Side-chain replacements in a minibinder directed at UPF0178 protein U473_02870

The starting design was a 93-residue minibinder that laid the face of a β-sheet against a helix of its target, UPF0178 protein U473_02870 from Bacillota. Both the structures and the effects on binding described here came from a predictive model, and none was measured.

Target sequence: MKILVDADAMPVKKEIVNVAKEFHLPVIMFADTSHLIDDGYSKVITVDKGRDSVDMKLVQYVKANDIVITQDYGVATMVLAKQAFAMHPNGFLFQADNLDQLLFERYLSQKSRRAGIKTSGPKKRSKGANHLFEFEFRKLVQRVYFMIK

Starting binder sequence: QNYNYVRITVPVDVSKGKLKAKMDVEWKGKEVEMELEAKWKFNLKTGELDGTGEAFLNGKKVADAKIFVIVKKPKLGEPQKVTIDVLIIDDDN

Modelled complex:
């Protein structure tokens, strides 16, 4: 059981490492060559954008019962297919029964922009959003730990 | 919505499914003492102790809460202590 992170623009790196340290779990952070991550705990895999994507490299490392932190719904779909878990930095767990709805909402938002219909832009991340993530992530880590004994 | 997250460790009988406890919270920029009134259920499918609570400041309810309970492995002869993770929900419309 390990934690894999799409580290590009990940707002909750600190919270991930805090929980991972508590449970003595390995963390692997995947980033392109333009990012430097040094938190003293995580393994960092740097991906050259000219040859591979961060997403594809991350998915290659996924095994059953791993936990992936990602904002990418396509990555989440592939992670679930490998019998692993995926959590969004907004503190929600990707599930097979909610992915179709989330992908459809993303499709509608993209289609509305192409048609010139204005949608709400990205909201500023709330002050408590990292608190929500840490709470839900610690709960998930405990649940997976109990399941695999 | 805005959230605060607090962890408390208290001596409690987990089988009672409820407790009252005090917790120190950063609330609207100040450190305050709140009282948590919490209740939980055991989830047979996940093995989790999940629940809800209410947070009180000076006897007045100021927020709802989500909670989960972390059960540490029991040791014979030790007092039962439970770590409670408390997500305080500030419903600012």

The target helix presented nonpolar Leu132 and Phe135 among charged residues that included Arg138, Lys139 and Arg143. Binder strand 1 ran from the loop preceding this helix to target Glu22, while strands 5 and 6 covered Phe135 and strand 4 met Lys139 and Arg143. Each design was made from, and compared with, the best one so far, called the incumbent.

The first design carried E48D in strand 4, where binder Glu48 had rested against target Lys139 and Arg143. Predicted binding was far weaker, and the binder could not be placed reliably. Aspartate keeps the charge but is one methylene shorter, so reach toward these basic residues may have mattered.

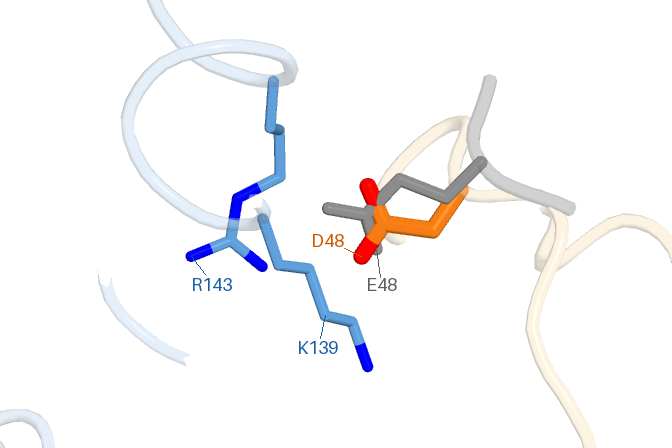
E48D beside target Lys139 and Arg143, with the old side chain in gray, the new one in orange and target residues in blue. Here and below, any dashes link polar atoms that lie close in one sampled model; a bond that most other predictions lack is treated as absent in the text.

K66E reversed a charge in strand 5, where binder Lys66 had touched target Phe135 and formed a salt bridge with target Glu136. Predicted affinity was higher, and this design became the incumbent. Glu66 kept the Phe135 contact but put a like charge near Glu136, so its own contacts did not explain the gain. Elsewhere, binder Asp50 switched its salt bridge from target Lys139 to Arg143, binder Phe68 traded target Arg138 for Arg143, and binder Tyr5 settled against Arg138. Binder Asn2 lost a hydrogen bond to the backbone of target Gly128. A more negative binder may have suited the basic stretch of the helix.

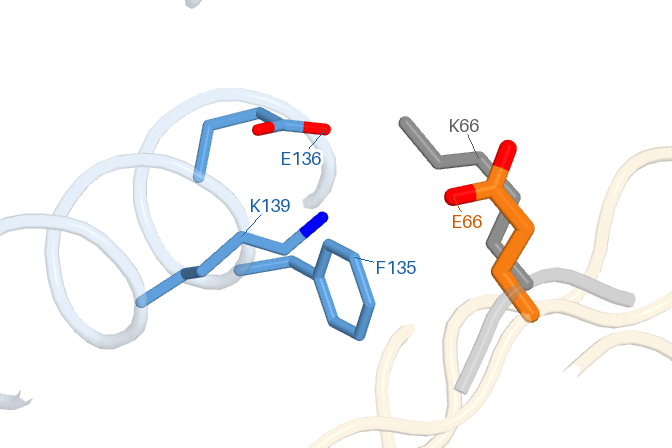
K66E with target Phe135, Glu136 and Lys139.

In strand 6, binder Asp85 lay against target Phe135 and hydrogen-bonded to target Gln142; the next design tested D85E. It was a much poorer predicted binder, with no dependable binding orientation. Because the charge was unchanged, the longer side chain probably could not put its carboxylate in the same place.

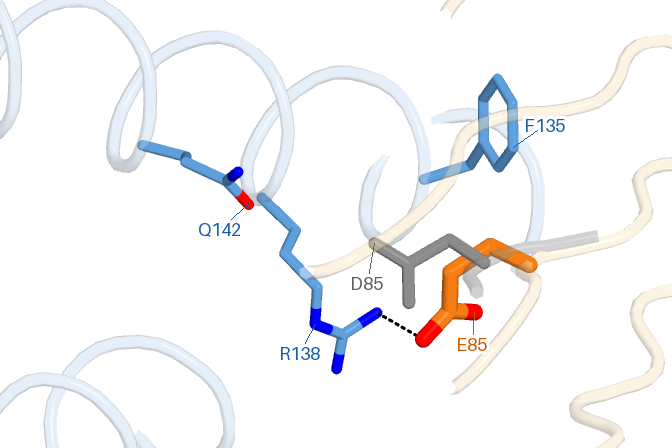
D85E with target Phe135, Arg138 and Gln142.

K72E altered a binder loop in which Lys72 leaned on target Phe146. The replacement was predicted to diminish binding greatly, and the arrangement of the complex became uncertain. Lysine can offer an aromatic ring a long hydrocarbon stem, whereas glutamate may have brought a carboxylate too close to this nonpolar surface.

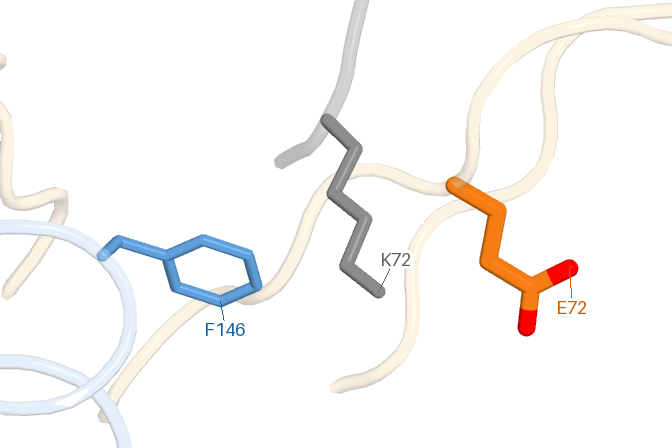
K72E laid onto the earlier design's pose, next to target Phe146.

Binder Tyr5, changed by Y5E, had contacted target His131, Glu134, Phe135 and Arg138 and hydrogen-bonded to the last of these. The variant was expected to be a far weaker binder and yielded no trustworthy complex. Loss of the broad aromatic ring was a likely cause, perhaps compounded by a negative charge near Glu134.

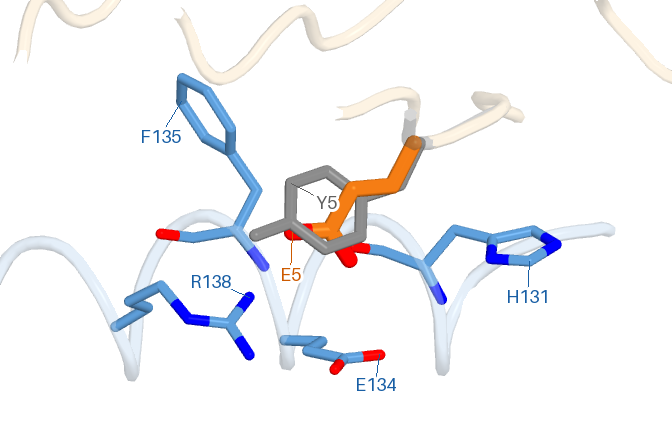
Y5E laid onto the earlier design's pose, among target His131, Glu134, Phe135 and Arg138.

K72P returned to binder Lys72 and its contact with target Phe146. Predicted binding was stronger, and the design, now carrying K66E/K72P, became the incumbent. Pro72 stayed against Phe146, and binder Asp85 gained contact with target Arg138. Proline offers a compact nonpolar ring and may also have stiffened the loop. Set beside the glutamate result, this suggested that the position favored a hydrocarbon surface and did not need a positive charge.

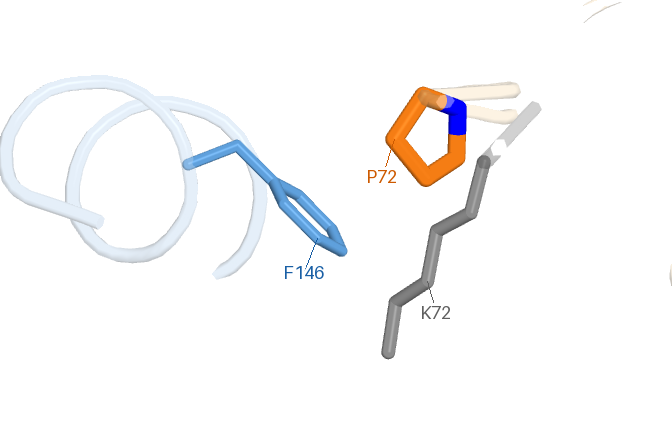
K72P next to target Phe146.

Near the binder's amino terminus, N2T replaced Asn2, which lay against target Lys127. Predicted affinity was essentially unchanged, and the incumbent was retained. Thr2 made the same contact, suggesting that either small polar residue could serve at this edge of the interface.

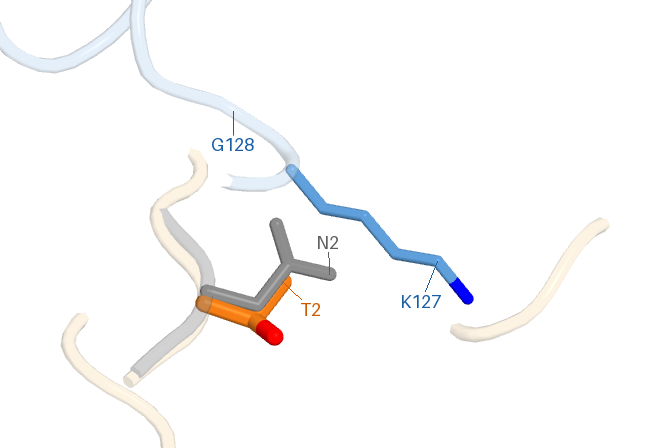
N2T with target Lys127 and Gly128.

N4H changed binder Asn4, which only grazed target His131. Predicted binding remained about the same, so the replacement was not kept. His4 was just as marginally engaged. Neighboring side chains in a strand point to opposite faces, so this one probably faced away from the surface used by binder Tyr3 and Tyr5.

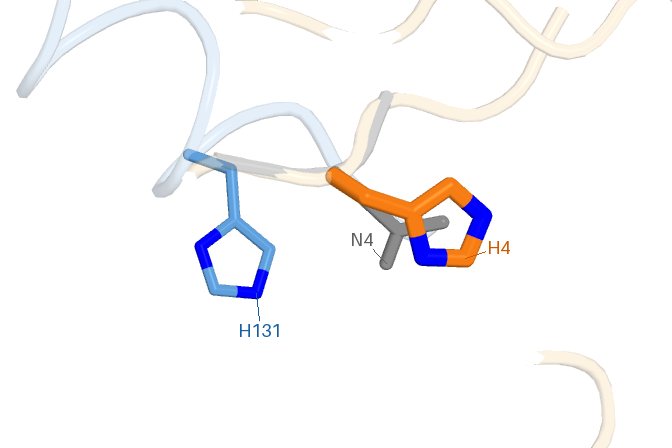
N4H near target His131.

Binder Tyr3 covered target Gly128 and Leu132 before the replacement Y3N. This design was a poorer predicted binder. Asn3 still met Gly128 but no longer reached Leu132, and the missing nonpolar contact plausibly accounted for the decline.

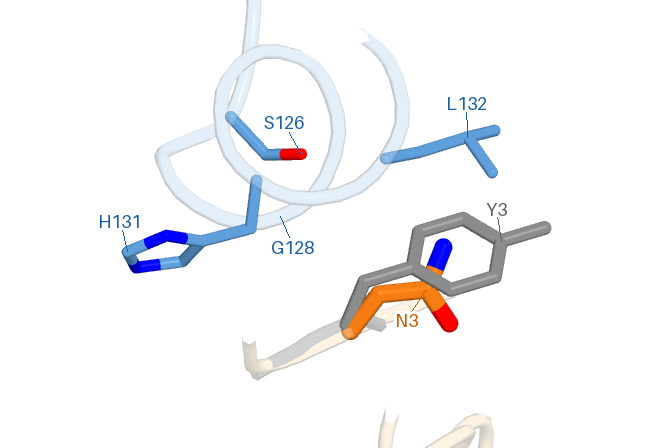
Y3N with target Ser126, Gly128, His131 and Leu132.

D85A was made at binder Asp85, which in the current incumbent touched target Phe135 and Arg138, formed a salt bridge with Arg138 and hydrogen-bonded to target Gln142. Predicted affinity was much lower, and no credible placement emerged. Alanine can make neither polar interaction. Together with D85E, this pointed to a need for both the carboxylate and its short tether.

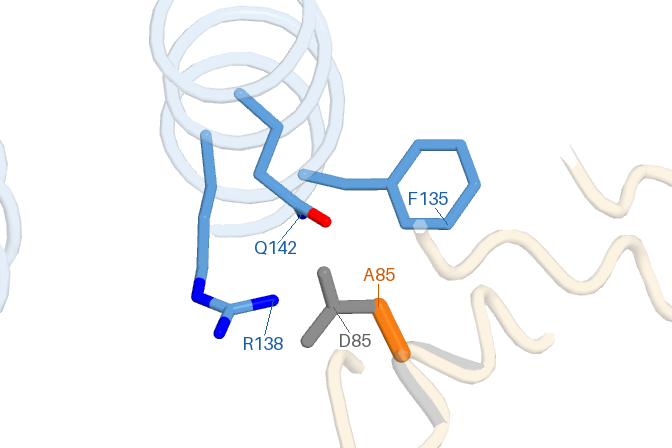
D85A laid onto the earlier design's pose, with target Phe135, Arg138 and Gln142.

R7Y exchanged binder Arg7, which formed a salt bridge with target Glu22 while lying near the like charge of target Arg138. Predicted binding was far weaker, leaving the binder's position in doubt. Tyrosine would remove any repulsion from Arg138 but also the pairing with Glu22, and that pairing appeared to matter more.

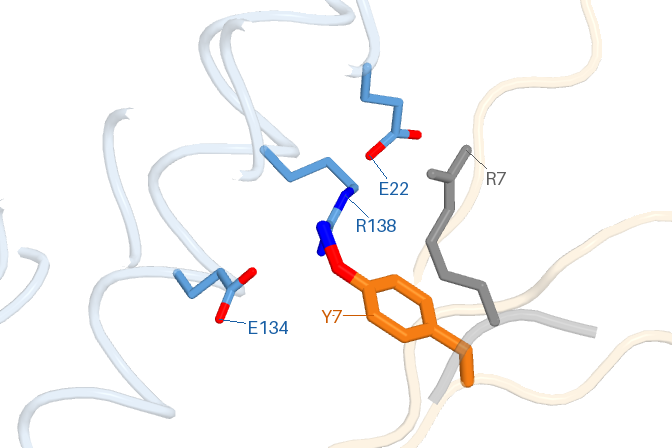
R7Y with target Glu22, Glu134 and Arg138.

E66D shortened binder Glu66, which sat against target Phe135 and close to the negative charge of target Glu136. The design was a comparable predicted binder, and Glu66 was retained. Asp66 preserved the Phe135 contact without the close approach to Glu136. The equivalence of the two acids was consistent with the earlier gain arising from charge, or simply from removing lysine, more than from an exact fit.

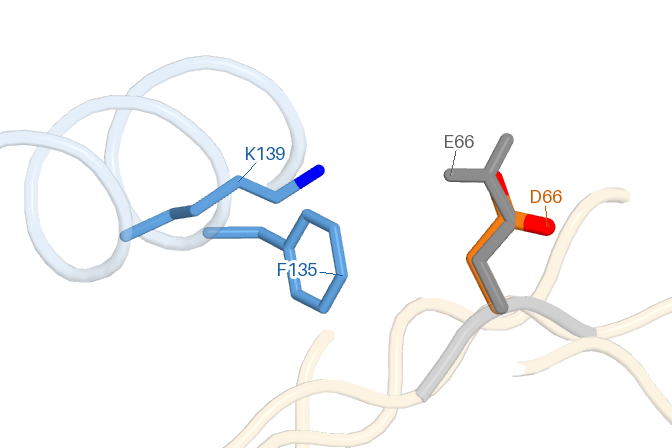
E66D with target Phe135 and Lys139.

In strand 5, F68Q replaced binder Phe68, whose ring nestled among target Phe135, Lys139, Gln142 and Arg143. The change was predicted to diminish binding sharply, and the binder had no well-defined placement. Glutamine probably could not match a phenyl ring in covering Phe135 and the hydrocarbon stems of the surrounding side chains.

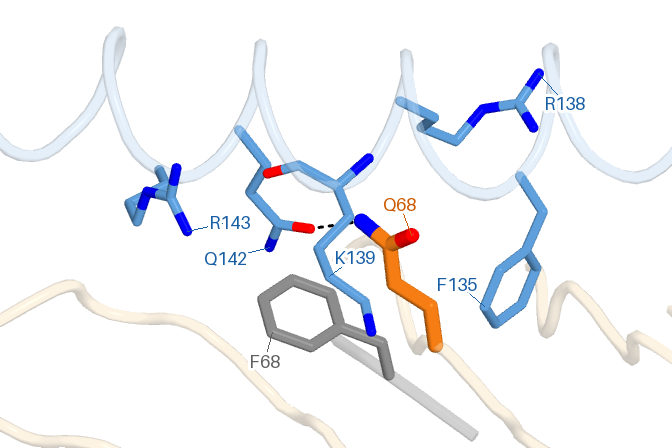
F68Q among target Phe135, Arg138, Lys139, Gln142 and Arg143.

D85W put tryptophan in place of binder Asp85, the neighbor of target Phe135 and polar partner of target Arg138 and Gln142. The design was expected to be a much weaker binder. Trp85 touched only Arg138, without a salt bridge. Binder Arg7 also lost its pairing with target Glu22 and its proximity to Arg138, and binder Phe68 came away from Phe135. The bulky ring seemed to disturb its surroundings, again indicating a site fitted to aspartate.

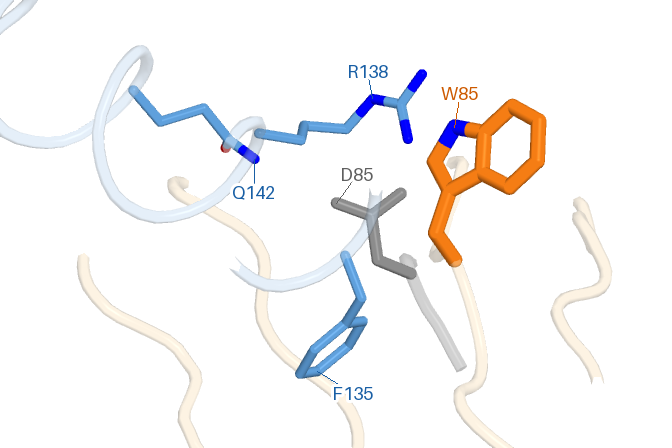
D85W with target Phe135, Arg138 and Gln142.

F68E introduced an acid at binder Phe68, amid its contacts with target Phe135, Lys139, Gln142 and Arg143. Predicted affinity was far lower, and the complex could not be modelled with confidence. Although basic residues lay nearby, a complementary charge apparently did not compensate for the ring. Both replacements here argued for a large nonpolar side chain.

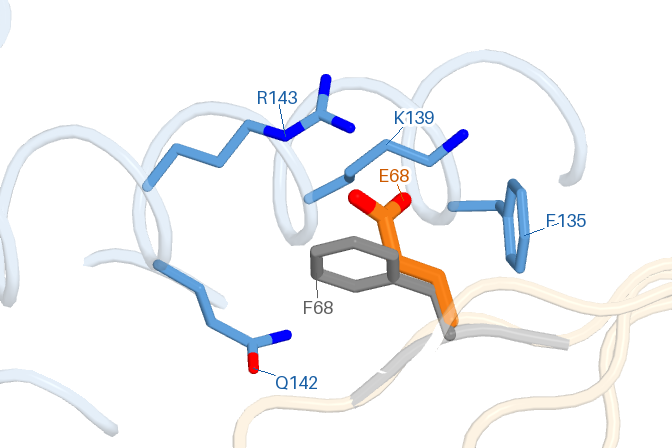
F68E laid onto the earlier design's pose, with target Phe135, Lys139, Gln142 and Arg143.

Binder Leu87 in strand 6 rested on target Leu132 and Phe135, and L87P exchanged it for proline. This was a far poorer predicted binder, with no reliable docked arrangement. Proline has less nonpolar reach and lacks the backbone NH used in strand pairing, so lost contact, a distorted sheet or both could have been responsible.

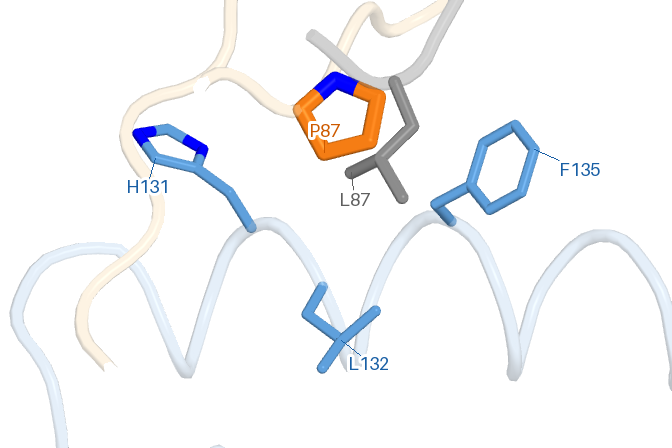
L87P laid onto the earlier design's pose, with target His131, Leu132 and Phe135.

Y5R placed arginine at binder Tyr5, which in this incumbent lay across target His131, Glu134 and Phe135. Predicted binding was much weaker. The binder shifted, Arg5 found no consistent partner on the target, and binder Asp85 lost its hydrogen bond to target Gln142. Since neither an acid nor a base could stand in for tyrosine, the aromatic ring was probably the important feature.

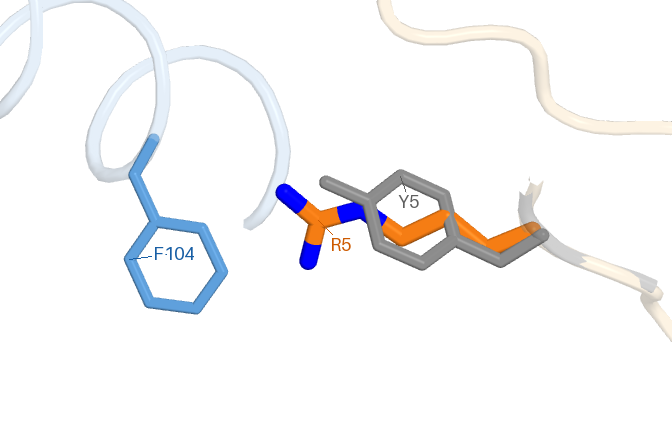
Y5R with the old binder laid onto the new pose, and target Phe104 drawn.

The best design overall was K66E/K72P. Its predicted binding was far stronger than that of the starting design, and its interface was modelled with confidence.

Final binder sequence: QNYNYVRITVPVDVSKGKLKAKMDVEWKGKEVEMELEAKWKFNLKTGELDGTGEAFLNGKKVADAEIFVIVPKPKLGEPQKVTIDVLIIDDDN

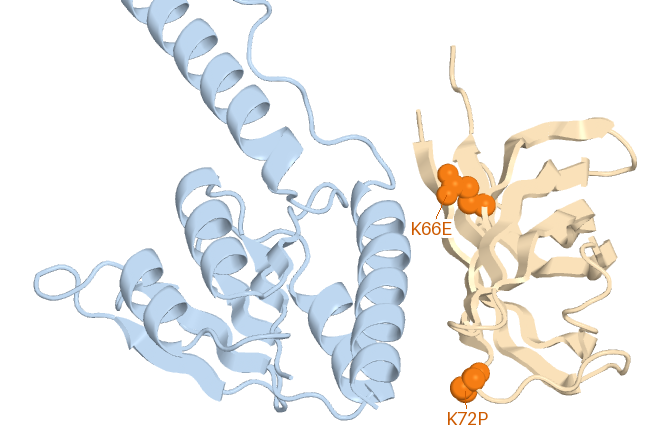
The whole final complex, with the target in pale blue, the binder in pale orange and side chains that differ from the start as orange spheres.

For this target, the predictions favored a sheet that covers the nonpolar surface around target Leu132 and Phe135 with large side chains: aromatics at binder positions 3, 5 and 68, and leucine at 87. Farther along the helix, they favored proline at binder position 72 against target Phe146. Neighboring binder Ile70 also touched Phe146 and made a backbone hydrogen bond to target Gln142, but was not varied.

Around this core, the predictions favored precisely placed charges: binder Asp85 for target Arg138 and Gln142, binder Arg7 for target Glu22, and binder Glu48 for target Arg143, which also paired with the untested binder Asp50. Binder position 66 did better with either acid than with lysine, and positions 2 and 4 tolerated the polar replacements tried. The predictions disfavored polar or charged substitutes for the aromatics, loss of Arg7, a shorter acid at 48, an acid at 72, proline at 87 and every tested departure from aspartate at 85.